# Side chains at the interface of a minibinder and ribosomal protein L18

The target was the seed plant 50S ribosomal protein L18, a component of the large ribosomal subunit.

Target sequence: MESAYLADMVIPPPARMPAITKFVKPYILKMHFTNNFVSAQVIHTPSATVACAASSQEKVLRPSMESTRDVAAAAKIGKLLGERLLFNGIPAVSVSMSRDQKYHGKVKAVIDSLRAAGVKLL

Starting minibinder, 91 residues: MLERILRILREMRRELPDSETQLQTDVTIAINMLEDYMEEERREGRRRPRRMRRKMEDALDTIMEIARTVARRTRGRLRRRAREILRILRQ

The predicted pose of the binder on its target:
Amino acid sequence: MESAYLADMVIPPPARMPAITKFVKPYILKMHFTNNFVSAQVIHTPSATVACAASSQEKVLRPSMESTRDVAAAAKIGKLLGERLLFNGIPAVSVSMSRDQKYHGKVKAVIDSLRAAGVKLL
Amino acid sequence: MLERILRILREMRRELPDSETQLQTDVTIAINMLEDYMEEERREGRRRPRRMRRKMEDALDTIMEIARTVARRTRGRLRRRAREILRILRQ
């Protein structure tokens, strides 16, 4: 009994644009907030990889961060992520908010600081 | 309804002067939230209707707040567009 999967596995289609090409967003900002820290990531959607990130738990940030979880920390992380994005040649991102995130407080601080650093929002 | 709101938001973003950086950011966020909802609804809406309804309500609440801000702080065409969004959301 030869595996029918080999005969039926036609060469997968080439990397075609998805049916939703008018909404393609290659770089997506995602934010995570815990009681103890602020974290933000930019995901490269086509490859499903983290293209850039910043977190208030990074050891190199300890001397410069008076707080790790409040609105001021969120603003600093947004600025740092923006600087890192531009250094890595990523000039624009789109924002993805989880169900429990609204555009105010820490969420707003990250987003607004990222834009102020020079990253465009798409 | 949602595609009409999205079109109006995009027109507002195009018409906002570059000096209105905060309003530009606000409108861009509203656009992103609505686009994310519509894309997710296409992929998963039939499977989780309560989650999708809540996500839609959150997006529309944010859009309403932004439209109120634009209507208050601008005049002319921008104000008219913001008021049109508010009228649609009342229905």
């Amino acid at each position: 009994m030869e595996s029918a999967y080999l005969a039926d596995m036609v060469i997968p289609p080439p990397a075609r644009m998805p049916a939703i090409t008018k909404f393609v967003k290659p770089y997506i900002l995602k934010m995570h907030f815990t009681n103890n820290f602020v974290s933000a990531q930019v995901i490269h959607t086509p490859s499903a990889t983290v293209a850039c990130a910043a977190s208030s738990q990074e050891k190199v940030l300890r001397p410069s961060m008076e707080s790790t979880r409040d609105v001021a920390a969120a603003a600093k992380i947004g600025k740092l992520l923006g600087e890192r994005l531009l250094f890595n040649g990523i000039p624009a991102v789109s924002v993805s908010m989880s169900r429990d995130q609204k555009y105010h407080g820490k969420v707003k601080a990250v987003i607004d600081s990222l834009r102020a650093a020079g990253v465009k929002l798409l | 309804m949602l595609e009409r709101i999205l079109r109006i938001l995009r027109e507002m973003r195009r018409e906002l002067p570059d000096s209105e950086t905060q309003l530009q950011t606000d409108v861009t966020i509203a656009i992103n939230m609505l686009e994310d909802y519509m894309e997710e609804e296409r992929r998963e809406g039939r499977r989780r209707p309560r989650r999708m309804r809540r996500k839609m309500e959150d997006a529309l609440d944010t859009i309403m707040e932004i439209a109120r801000t634009v209507a208050r702080r601008t005049r002319g065409r921008l104000r008219r567009r913001a008021r049109e969004i508010l009228r649609i959301l009342r229905q």

Every structure and outcome here reflects a computed view of the interface, not a laboratory measurement.

The starting design lay against the target mainly through helix 2. Binder I29 rested on target V95, Y103 and I111, flanked by binder T28 on target L121 and binder M33 on target M97. Hydrogen bonds ran from binder Q22 and D26 to target Y103, from binder T25 to target R115, and from binder N32 to the backbone of target L122. Binder E35 formed a salt bridge with target K25, while R54 in binder helix 3 lay against the like-charged target R99.

Each variant made one substitution in the working design, meaning the best binder up to that point, and was compared with it.

1. I29->L rearranged the branching of the side chain that touched target V95, Y103 and I111. Due to this substitution, the predicted interaction was undermined. The variant could not be placed reliably on the target. Since leucine and isoleucine are similar in size and hydrophobicity, shape probably mattered here.

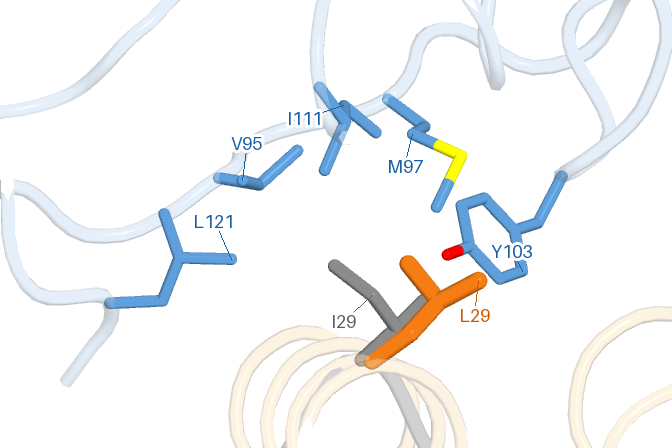
I29->L is overlaid on the earlier pose, with the old side chain gray, the new one orange, and target V95, Y103 and I111 among the residues in blue. Only one of the repeated predictions is pictured each time, with dashes for its possible hydrogen bonds; a bond that most other predictions lack is treated as absent in the text.

2. T25->Q lengthened the residue that leaned on target R115 and hydrogen-bonded to it. Against the working design, the prediction came out worse. No dependable binding geometry emerged. Glutamine can also form hydrogen bonds, but it may have been too long for this space.

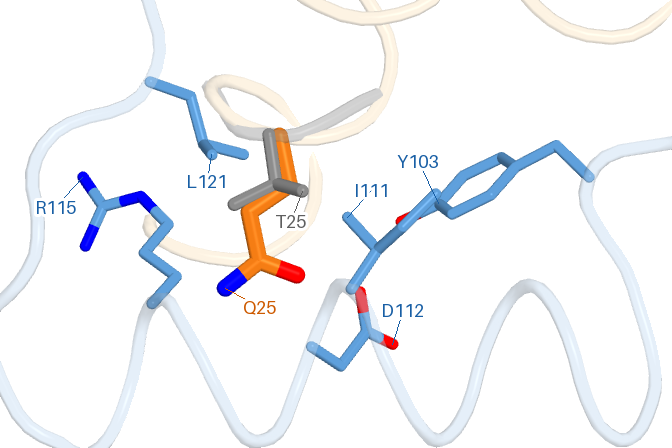
T25->Q is overlaid on the earlier pose near target R115 and L121.

3. R42->S removed a positive charge from helix 2, at a position with no lasting target contact. Relative to the working design, it weakened the modelled association. The binder's placement became uncertain, and the contacts did not explain why.

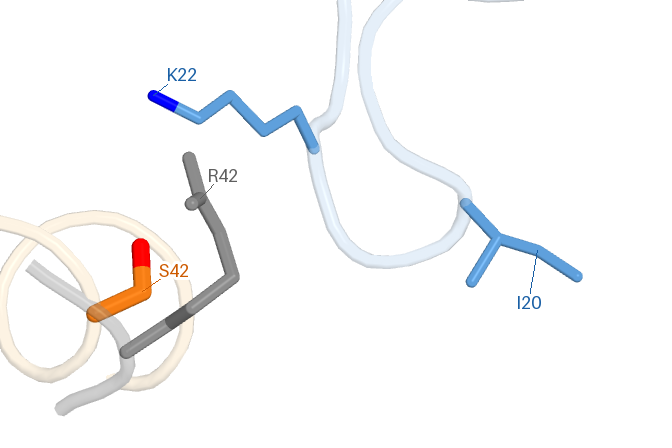
R42->S is shown with target I20 and K22.

4. D36->Y put an aromatic ring where aspartate had grazed target K25, V95 and S96. One would expect this variant to bind more weakly than the working design. It found no convincing position, perhaps because the ring was too bulky or because a negative charge near target K25 had been useful.

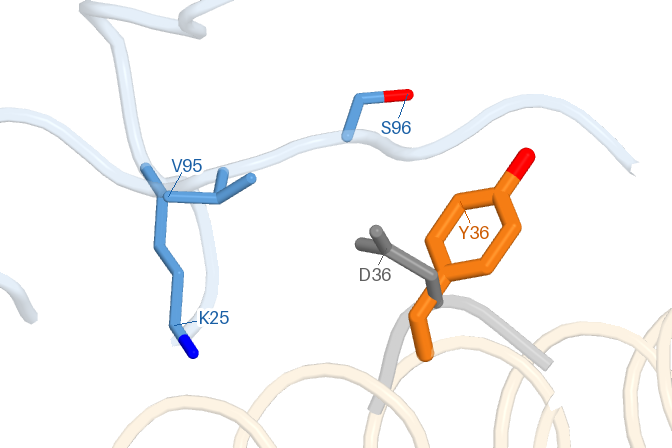
D36->Y is shown with target K25, V95 and S96.

5. R42->V replaced the same arginine, which had no steady partner on the target, with a small hydrophobic residue. After this substitution, the binder was predicted to bind more loosely. Its pose was unresolved, and contacts again offered no explanation. Both valine and serine favor helices less than arginine does, so the effect may have been on helix 2 itself.

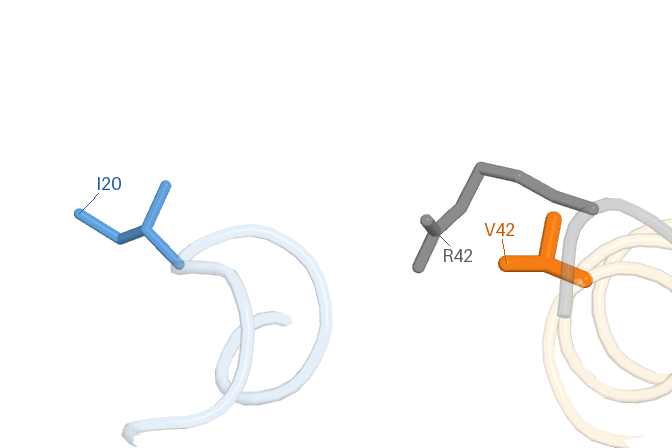
R42->V is shown with target I20.

6. Q22->L exchanged the amide that hydrogen-bonded to target Y103 for a hydrocarbon. In short, the prediction was worse binding. No trustworthy interface remained to inspect, but a nonpolar residue plausibly suited these polar surroundings poorly.

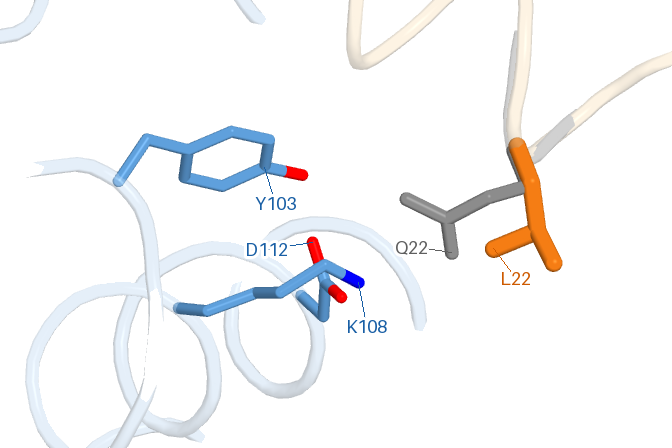
Q22->L is overlaid on the earlier pose near target Y103, K108 and D112.

7. I29->K introduced a charge where isoleucine had met target V95, Y103 and I111. The modelled interaction suffered as a result. The binder had no well-defined placement, probably reflecting the cost of burying a long, charged side chain in a hydrophobic patch.

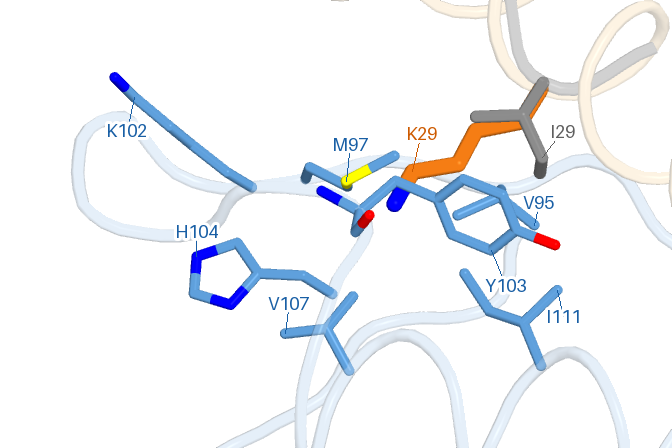
I29->K is overlaid on the earlier pose near target V95, Y103 and I111.

8. Q22->K swapped the amide bonded to target Y103 for a positively charged amine. The computed result was worse than for the working design. No clear pose emerged. Since lysine can donate hydrogen bonds, polarity alone seemed insufficient here.

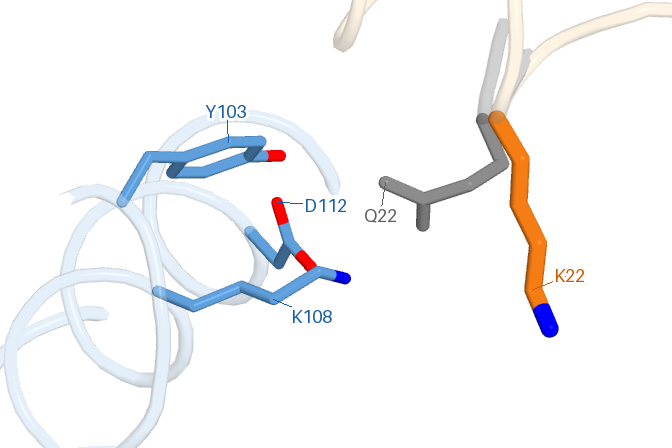
Q22->K is overlaid on the earlier pose near target Y103, K108 and D112.

9. I29->V trimmed one carbon from the side chain resting on target V95, Y103 and I111. Relative to the working design, it greatly strengthened the predicted association, and it was carried forward. Valine still touched target Y103 and I111. Binder N32 gained a hydrogen bond to the backbone of target V95, and binder T28 and T62 reached target L122 and Y103, respectively, although binder Q22 lost its bond to target Y103. A smaller residue that kept isoleucine's branch at the beta carbon may have let the helices settle more snugly.

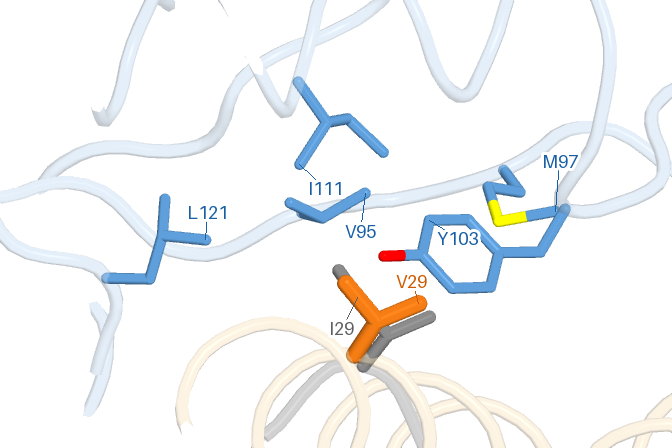
I29->V is shown with target V95, Y103 and I111.

10. T25->Y placed a large ring where threonine now lay against target L121. One would expect this variant to bind far more weakly than the working design. It could not be positioned with confidence. As with glutamine, crowding was a likely cause.

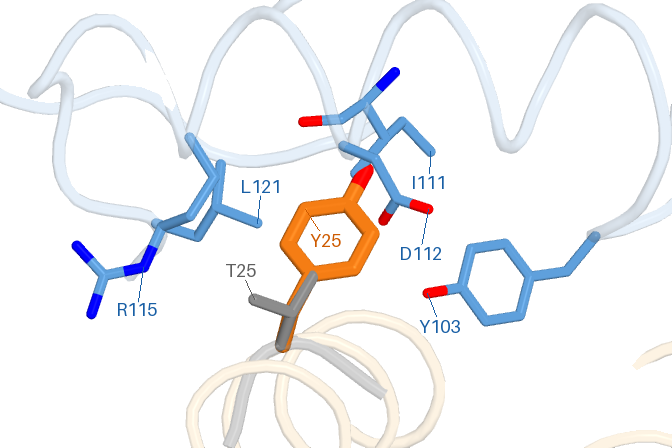
T25->Y is overlaid on the earlier pose near target I111, R115 and L121.

11. Q22->E gave a negative charge to the residue that now hydrogen-bonded to target D112. After this substitution, predicted binding was much looser. Glutamate held no consistent target contact, presumably because it lacked the amide's hydrogen bond donor and was repelled by target D112.

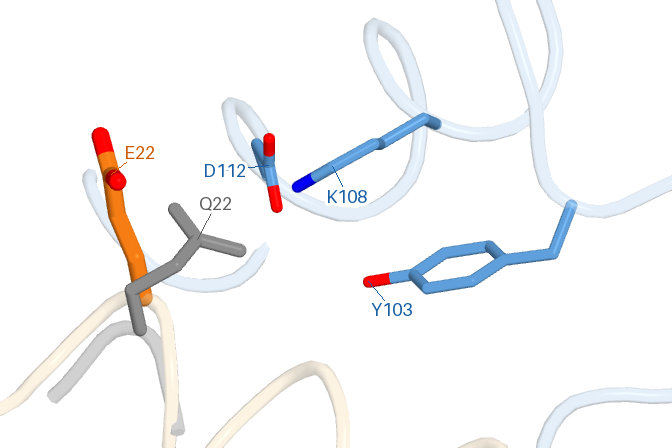
Q22->E is shown with target Y103, K108 and D112.

12. N32->Q added one methylene to the side chain bonded to the target backbone at V95 and L122. In brief, much worse binding was predicted. The complex had no reliable arrangement. Backbone groups have little freedom to move toward a partner, so these bonds probably depended on asparagine's exact reach.

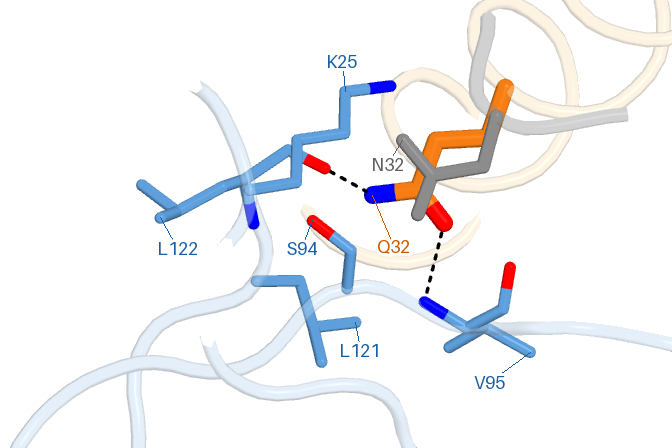
N32->Q is shown with target S94, V95 and L122.

13. V29->P put proline at the position touching target Y103 and I111. Due to this substitution, the computed interaction was severely undermined. No credible pose was found. Proline lacks the backbone NH needed for helical hydrogen bonding and likely distorted helix 2 at the center of the interface.

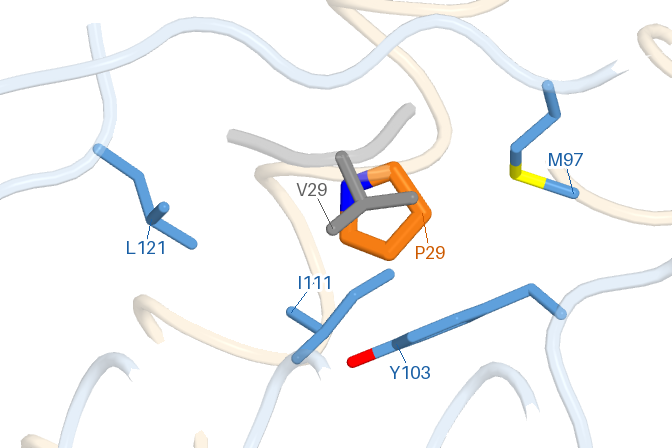
V29->P is overlaid on the earlier pose near target Y103 and I111.

14. T21->E placed an acid at a helix 2 position that had no regular target contact. Against the working design, the prediction came out better, and the substitution was kept alongside V29. Glutamate just brushed target R115. Elsewhere, binder E35 gained contact with target F23, while binder D58 lost a salt bridge to target K102. Attraction to the target's arginine may have helped, though so light a contact did not fully explain the gain.

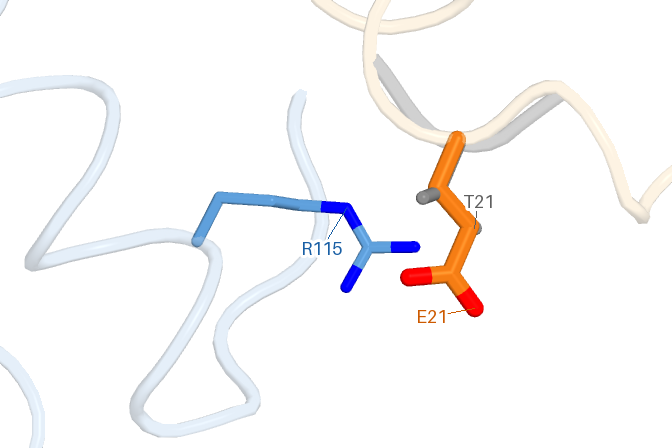
T21->E is shown near target R115, with the earlier binder overlaid on the new pose.

15. T28->M lengthened the side chain lying against target L121 and L122. Relative to the working design, it greatly weakened the modelled association. Methionine touched the same two leucines, and binder Q22 regained its bond to target Y103. However, binder T25 and E35 lost contact with target L121 and F23, respectively, and binder D36 lost a salt bridge to target K25. The extra bulk may have nudged the helix away from these partners.

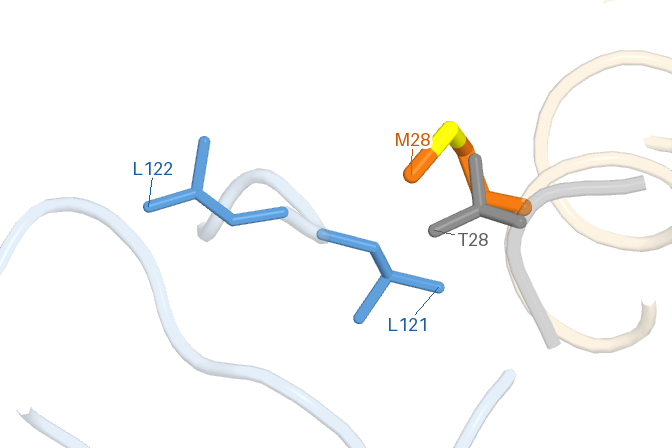
T28->M is shown with target L121 and L122.

16. D26->A removed the carboxylate from a residue that pressed against target Y103 and hydrogen-bonded to it. One would expect far weaker binding from this variant than from the working design. The binder adopted a different pose, with alanine only skimming target Q41, V50 and A53. This suggested that the aspartate had helped hold the binder at its site.

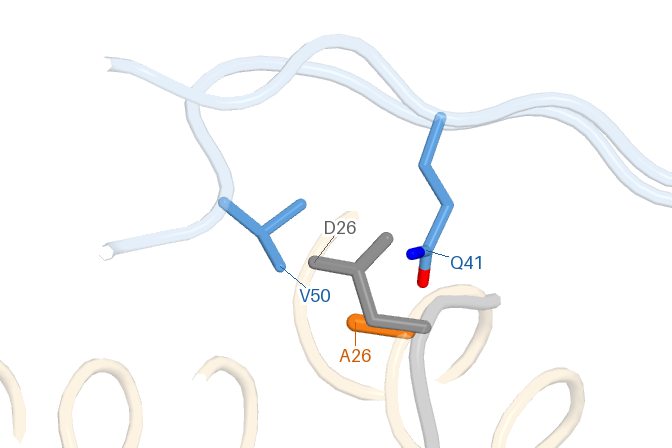
D26->A is shown near target Q41 and V50, with the earlier binder overlaid on the new pose.

17. T25->W installed the largest side chain where threonine touched target L121. Afterward, the binder was predicted to hold much more loosely. Its location on the target was unclear. Glutamine, tyrosine and tryptophan are all larger than threonine, so limited room was the simplest shared explanation.

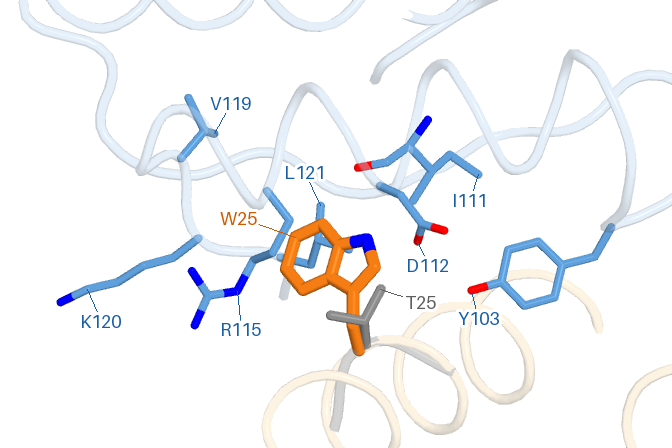
T25->W is overlaid on the earlier pose near target I111, R115 and L121.

18. D58->N neutralized a helix 3 aspartate that made only glancing contact with target R99 and K102. In short, better binding was predicted, and the substitution was kept. Asparagine hydrogen-bonded to the backbone of target R99 and rested against target K102. Binder E21 gained a salt bridge with target R115, and binder T25 and R54 settled against target R115 and R99, respectively. Binder E35 lost its contact with target F23, and binder D36 its salt bridge to target K25. The amide probably helped by donating a hydrogen bond, which a charged aspartate side chain cannot do.

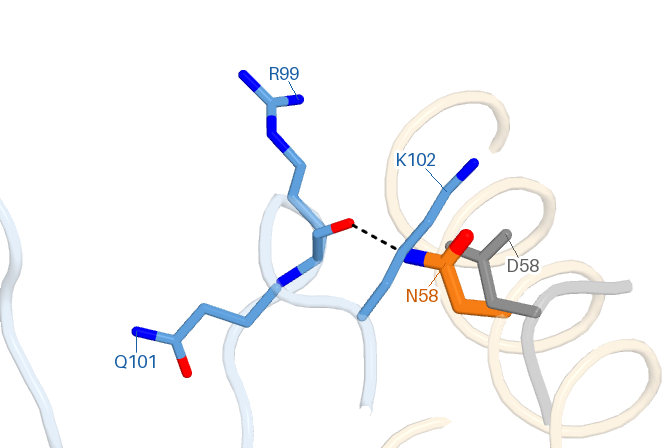
D58->N is shown with target R99, Q101 and K102.

The best design overall combined T21->E, I29->V and D58->N. Its interface was modelled with confidence, and it was predicted to bind far better than the start.

Final sequence: MLERILRILREMRRELPDSEEQLQTDVTVAINMLEDYMEEERREGRRRPRRMRRKMENALDTIMEIARTVARRTRGRLRRRAREILRILRQ

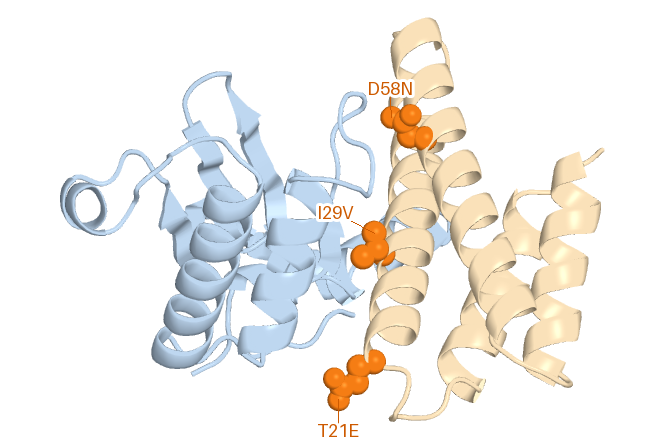
The final complex is shown with the target pale blue, the binder pale orange, and the substituted binder side chains E21, V29 and N58 as orange spheres.

For this target, the predictions favored compact side chains along the middle of binder helix 2. Position 29 did best with valine against target Y103 and I111, while positions 25 and 28 preferred threonine, near target R115, L121 and L122. Around that core, they favored closely matched polar groups: binder E21 for target R115, binder Q22 for target D112, and binder D26 for target Y103. Two short amides, binder N32 and the helix 3 residue N58, bonded to the target's backbone. Binder M33 on target M97 and binder E35 on target K25 also remained in the interface, though neither was varied.

On the binder, the predictions disfavored extra bulk at 25, 28 or 32, a tyrosine at 36, and leucine, lysine or proline at 29. They also argued against a charged or hydrophobic residue at 22, alanine at 26, and serine or valine in place of R42, even though that arginine made no steady contact with the target.